# Substitutions in a nanobody against ferrous iron transport protein A

The nanobody covered a face of β-strands and flanking loops on ferrous iron transport protein A from Sphaerisporangium. This surface combined a nonpolar patch of leucines and alanines with several arginines and glutamates.

Target: MEYTVKVRRGVDAEAWGMRIGIRRFTGGDGPRAVLLGVRAAGAAEPEAFLLGPGESAEAGGRVLVVREIAAEHVLVASEGEPWPGAGTEPPA

Starting nanobody: QVQLQESGGGLVQAGGSLRLSCAASGSTFGIHQMGWYRQAPGKQRELVAHSNKNGGTYYADSVKGRFTISRDNAKNTVYLQMNSLKPEDTAVYYCNAVRLTPSDGIDEYWGQGTQVTVSS

Predicted structure:
């Protein structure tokens, strides 16, 4: 089952065992893309993906899809619950 | 510091091809993203294509199927093969390189640009 997480500018989200954050938006008046930083649990270095709407990347053993790019957030989707188990809650 | 040097621009007729190159020099350790933007007169700079160090690529919709980005990691060089060029591809093309620091900071670098002009 696909789930969607809102990732806000300036606030990294924890989802699917990864820390996901917007590093920048790219584009002016044209189609937007987002540079996402992704750090899997225990990783020494982050990975970066530049993605437009509907595009995907593989990170942390799963596919992440950018469903929507808005002015101050993006919607990121993947299969499986973003916050499984006790103590899990959506980002603020 | 990282310096980016573009080459390969020029004048070409519609339907033609050009190949752009961009070589990174200086402190290039840890550069993970390299790619191309373009800026036409009176327009904002737009993303054209980029390549992740791990092989992932991105193309703007307007260039998919016509442009191909490729990368030589040993030379810290990225290439843009531009086929089936159209007058609307006329722009200054800028090389871009990006890395994330271990603290999630962005280090970003730009070339000075190379002109591509496509005549009809």

All structures and binding outcomes here were computed, not measured. Numbering runs sequentially along each chain, not by an antibody scheme. Each trial modified the baseline, the best design up to that point.

## Trial 1: Y58→R/P102→Y

Y58→R/P102→Y was predicted to diminish binding. Y58 in CDR2 had rested against target E55, and the backbone of P102 in CDR3 had hydrogen-bonded to target R39. The variant could not be placed reliably, and neither substitution could be singled out.

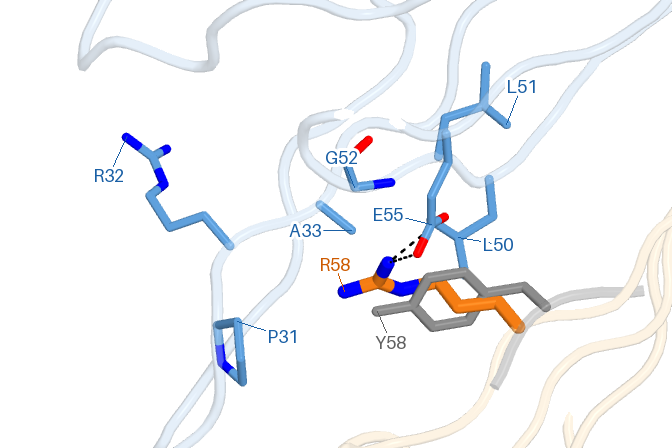
Y58→R near target L50 and E55, with the old side chain gray, the new one orange and target residues blue. In every panel, a dashed line is a polar contact in that particular model; only those that persist from model to model count as bonds in the text.

## Trial 2: S103→G

S103→G left predicted binding essentially unchanged and was not kept. Serine and glycine alike only grazed target R39, suggesting that this CDR3 hydroxyl contributed little.

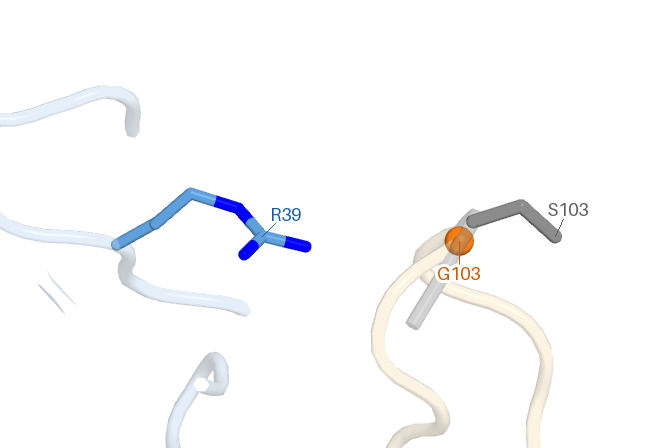
S103→G beside target R39.

## Trial 3: H50→F/L100→F

The H50→F/L100→F variant was expected to be a much weaker binder. H50 in CDR2 had lain against target L50 and hydrogen-bonded to its backbone, while L100 in CDR3 sat among target R23, P46 and A48. No dependable complex emerged. A phenylalanine side chain cannot make that bond, and either ring may have fitted poorly.

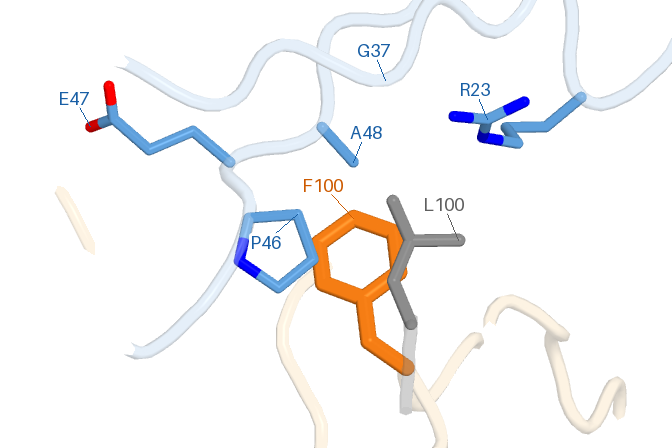
L100→F overlaid on the earlier pose, near target R23, P46 and A48.

## Trial 4: D104→S/I106→P

Predicted binding was sharply reduced by D104→S/I106→P. In CDR3, D104 had formed salt bridges with target R23 and R39, and I106 had leaned on target R23 and R24. The variant's placement was uncertain, but lost charge or a proline-constrained backbone could have been responsible.

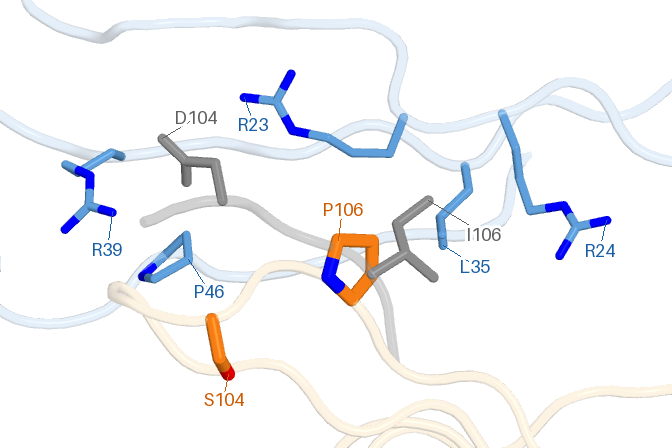
D104→S/I106→P overlaid on the earlier pose, near target R23, R24 and R39.

## Trial 5: V98→L

V98→L was predicted to be beneficial and entered the baseline. At this CDR3 position valine had scarcely reached target L35, whereas leucine, one carbon longer, packed against it, probably burying more nonpolar surface. Binder H32 also gained contact with target A48 and a hydrogen bond to the backbone of target P46.

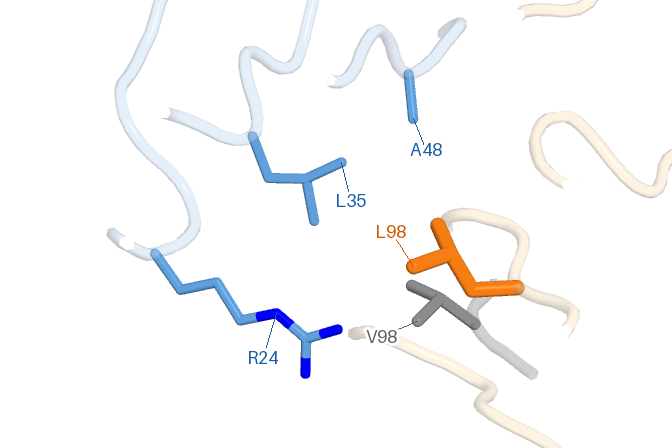
V98→L with target R24, L35 and A48.

## Trial 6: Y59→H/D104→K

With Y59→H/D104→K, predicted binding was far weaker. Y59 in CDR2 had only brushed target E55, but D104 had paired with target R23 and R39. Those arginines would plausibly repel a lysine, although there was no trustworthy structure to confirm it.

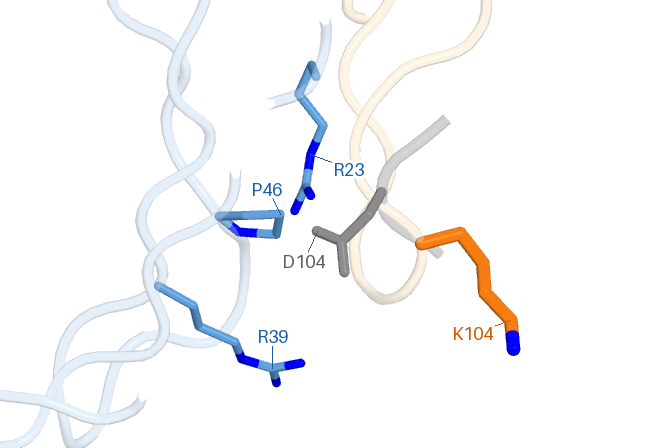
D104→K near target R23 and R39.

## Trial 7: L100→Y/D104→A

L100→Y/D104→A was predicted to be strongly deleterious. It enlarged the side chain lying on target R23, P46 and A48 and removed the carboxylate bridging the target arginines. Either change could have contributed, and the binding mode was left unresolved.

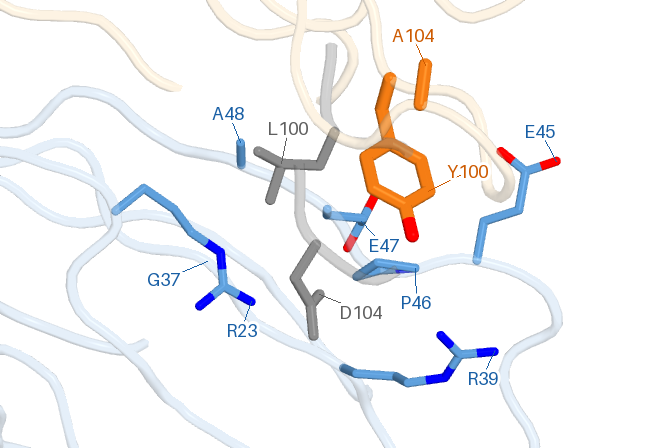
L100→Y/D104→A with target R23, R39, P46 and A48.

## Trial 8: Q33→N/K53→R

Q33→N/K53→R was predicted to boost binding, and both substitutions were carried forward. In CDR1, N33 preserved glutamine's hydrogen bond to the backbone of target A48, while its packing shifted from target F49 to A48. In CDR2, K53 had lacked a stable partner, but arginine formed a salt bridge with target E47, a plausible though unisolated source of the gain. Binder N52 picked up contact with target L50, and binder H32 lost its hold on target P46 through A48.

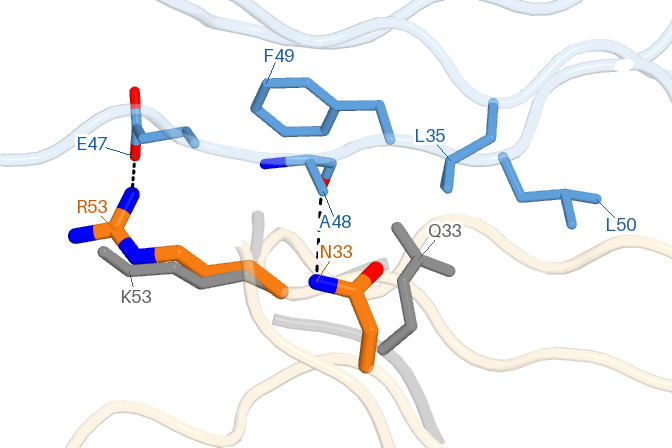
Q33→N/K53→R along target E47, A48 and F49.

## Trial 9: N33→R

N33→R greatly reduced predicted binding. Asparagine had fitted against target A48 and bonded to its backbone. Arginine gave no convincing complex, perhaps because a long, charged side chain did not suit a site that had accepted two neutral amides.

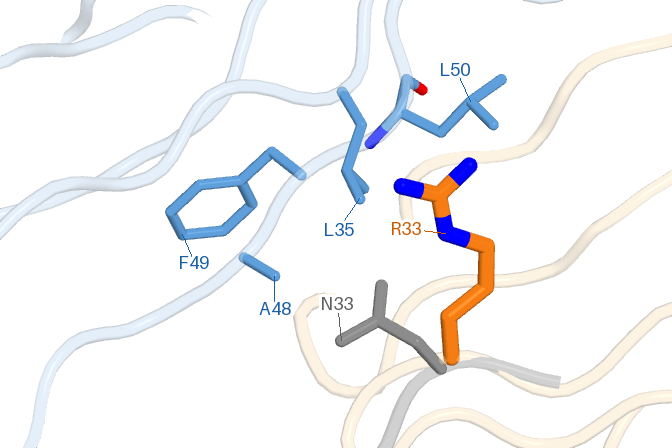
N33→R overlaid on the earlier pose, near target A48 and F49.

## Trial 10: Y58→S/L98→Y

Y58→S/L98→Y was expected to make a far weaker binder. In this baseline, Y58 had covered target A33, L50, G52 and E55 and hydrogen-bonded to the backbone of target P31. Serine offered only a hydrogen bond to target E55. Y98 still touched target L35 and reached target R24, but binder L100 lost contact with target R23. Lost aromatic packing and crowding by the new ring were both possible causes.

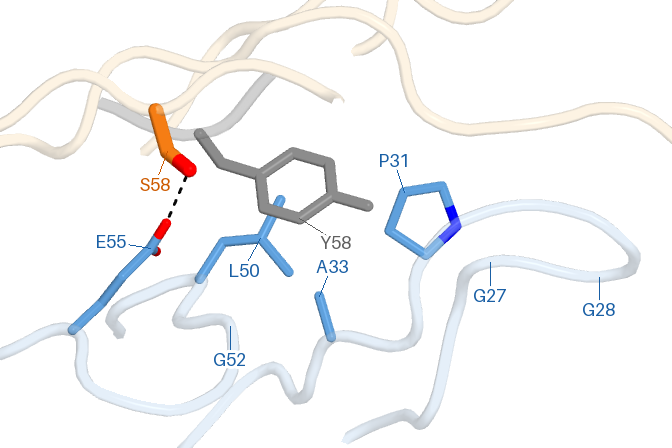
Y58→S with target P31, A33, L50 and E55.

## Trial 11: L100→Y/P102→T

Predicted binding was much weaker for L100→Y/P102→T. The leucine had nestled against target R23, P46 and A48, and the proline backbone had bonded to target R39. Added bulk or a looser CDR3 might explain the result, but the variant could not be positioned with confidence.

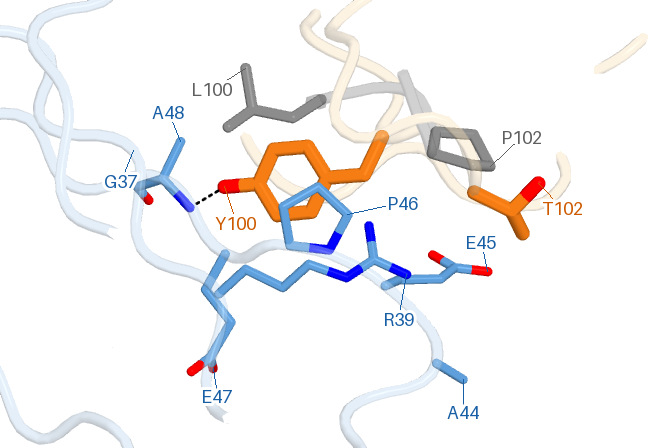
L100→Y/P102→T near target R39, P46 and A48.

## Trial 12: D104→G/I106→L

D104→G/I106→L was predicted to diminish binding severely. Glycine traded the salt bridges to target R23 and R39 for a backbone hydrogen bond to the former. L106 kept isoleucine's contact with target L35 but not with target R23 and R24. Together they apparently loosened the grip on the arginines.

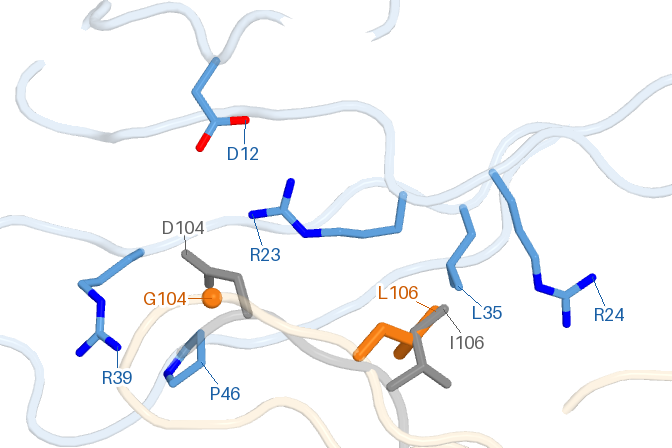
D104→G/I106→L with target R23, R24, L35 and R39.

## Trial 13: P102→V

P102→V was predicted to be deleterious. Valine retained the backbone hydrogen bond to target R39 and added contact with target E45, while binder D104 gained a salt bridge with target R19. The contacts did not explain the loss, though proline's rigidity may have mattered.

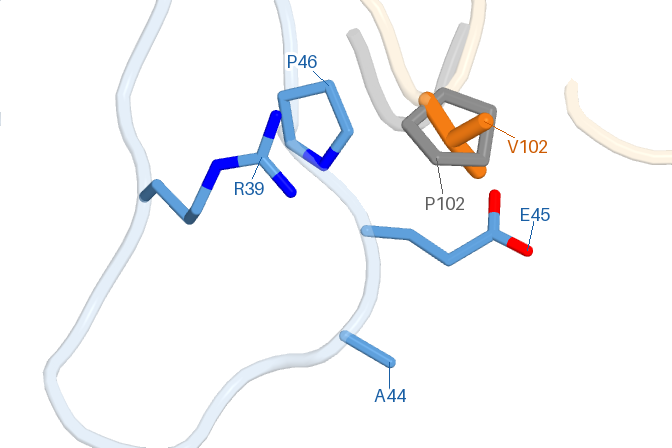
P102→V beside target R39 and E45.

## Trial 14: S103→I

S103→I made predicted binding far weaker. Serine had barely met target R39, and isoleucine found no lasting partner. So small a change in contact explained little. Since glycine had been tolerated, a bulky β-branched residue may have disturbed the loop.

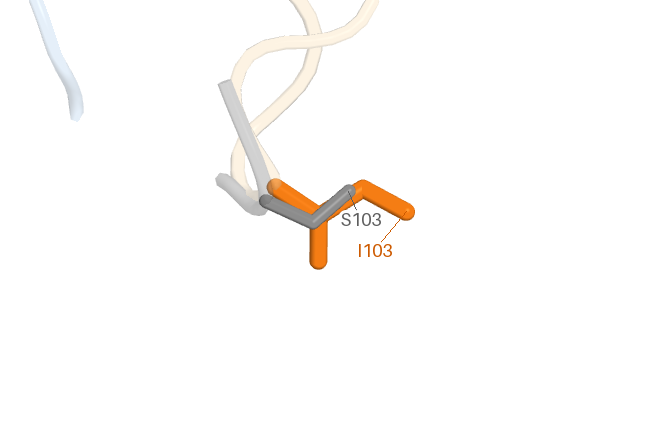
S103→I, with no target residue close enough to be drawn.

## Trial 15: I31→L/N52→D

Predicted binding improved with I31→L/N52→D, which became the baseline. Position 31 in CDR1 had no steady target contact before or after. N52 in CDR2 had touched target F49 and L50 and bonded to the latter's backbone, whereas aspartate only skimmed target A48 and F49. Some packing was lost elsewhere, but binder N54 gained a hydrogen bond to target E47 and binder R99 a salt bridge with target E45, so the benefit may have been indirect.

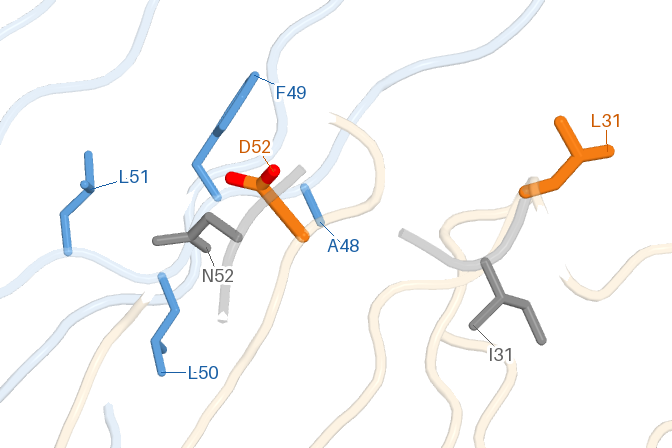
I31→L/N52→D with target A48, F49 and L50.

## Trial 16: N54→R

N54→R was predicted to be neutral and was not adopted. This CDR2 residue exchanged its hydrogen bond to target E47 for a salt bridge, with packing against target E47 and F49. Binder R53 already paired with that glutamate, so another arginine may have been redundant.

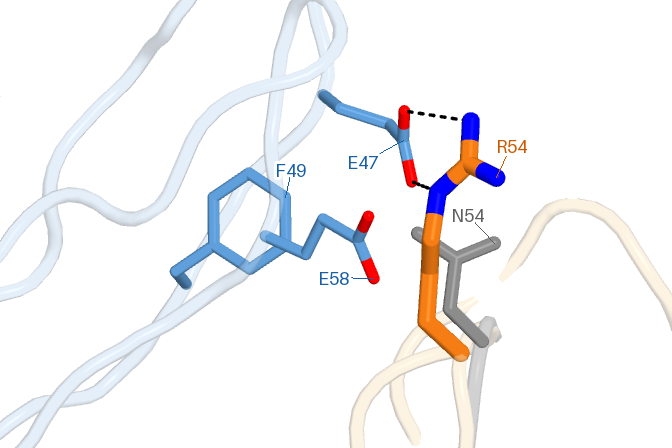
N54→R near target E47 and F49.

## Trial 17: T101→S/D104→G

The T101→S/D104→G variant was expected to be a much weaker binder. T101 in CDR3 had lightly touched target R39 and P46, and serine grazed only the latter. G104 again made a backbone hydrogen bond to target R23 in place of the salt bridges, the more conspicuous change but not a proven cause.

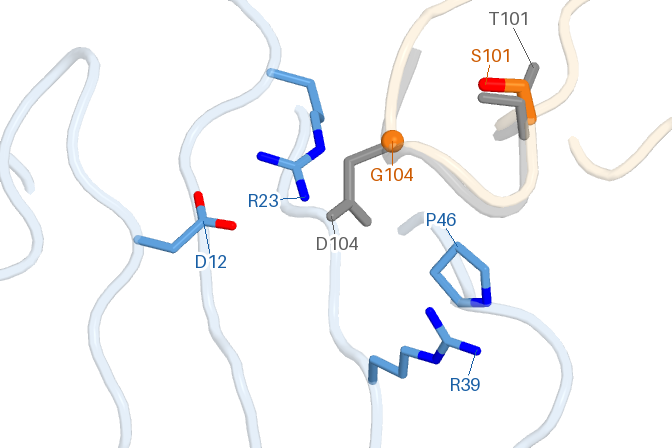
T101→S/D104→G with target R23, R39 and P46.

## Trial 18: N54→R/D104→G

Predicted binding was about the same with N54→R/D104→G, and the baseline stood. R54 formed a salt bridge with target E47, while G104 held target R23 only through its backbone. The arginine, or relief of repulsion between D104 and target D12, may have compensated. However, the earlier glycine variants shared that relief and R54 alone had been neutral, so the contacts left this result unexplained.

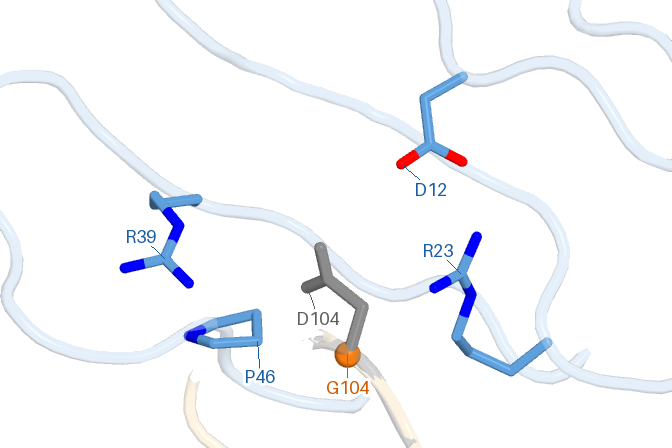
D104→G near target D12, R23 and R39.

## What this target wants from a binder

The best design came from trial 15 and carried I31→L/Q33→N/N52→D/K53→R/V98→L. Its predicted binding was far stronger than that of the starting nanobody, with a confidently modelled interface.

Final nanobody: QVQLQESGGGLVQAGGSLRLSCAASGSTFGLHNMGWYRQAPGKQRELVAHSDRNGGTYYADSVKGRFTISRDNAKNTVYLQMNSLKPEDTAVYYCNALRLTPSDGIDEYWGQGTQVTVSS

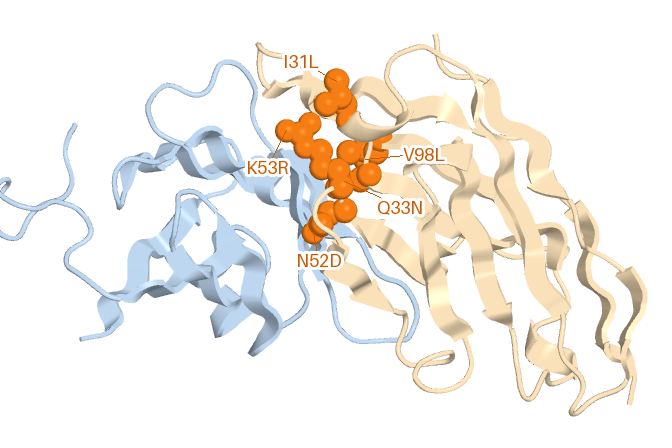
The final complex, with the target pale blue, the binder pale orange and the substituted side chains as orange spheres.

The predictions favored a well-fitted nonpolar center: binder L98 on target L35, binder L100 among target R23, P46 and A48, and binder Y58, H50 and framework L47 around target L50. A neutral amide at binder position 33 suited the backbone of target A48.

Around that center they favored complementary charges. Binder D104 and E108 met the target arginines, supported by I106 and the P102 backbone. Binder R53 and N54 engaged target E47, and binder R99 paired with target E45.

The predictions disfavored arginine at binder position 33, valine at 102 and isoleucine at 103. Aromatics at 50, 98 or 100 and replacements of Y58 or I106 also fared poorly, though they were tested only in pairs. The same held for replacing D104, except when glycine there was accompanied by N54→R.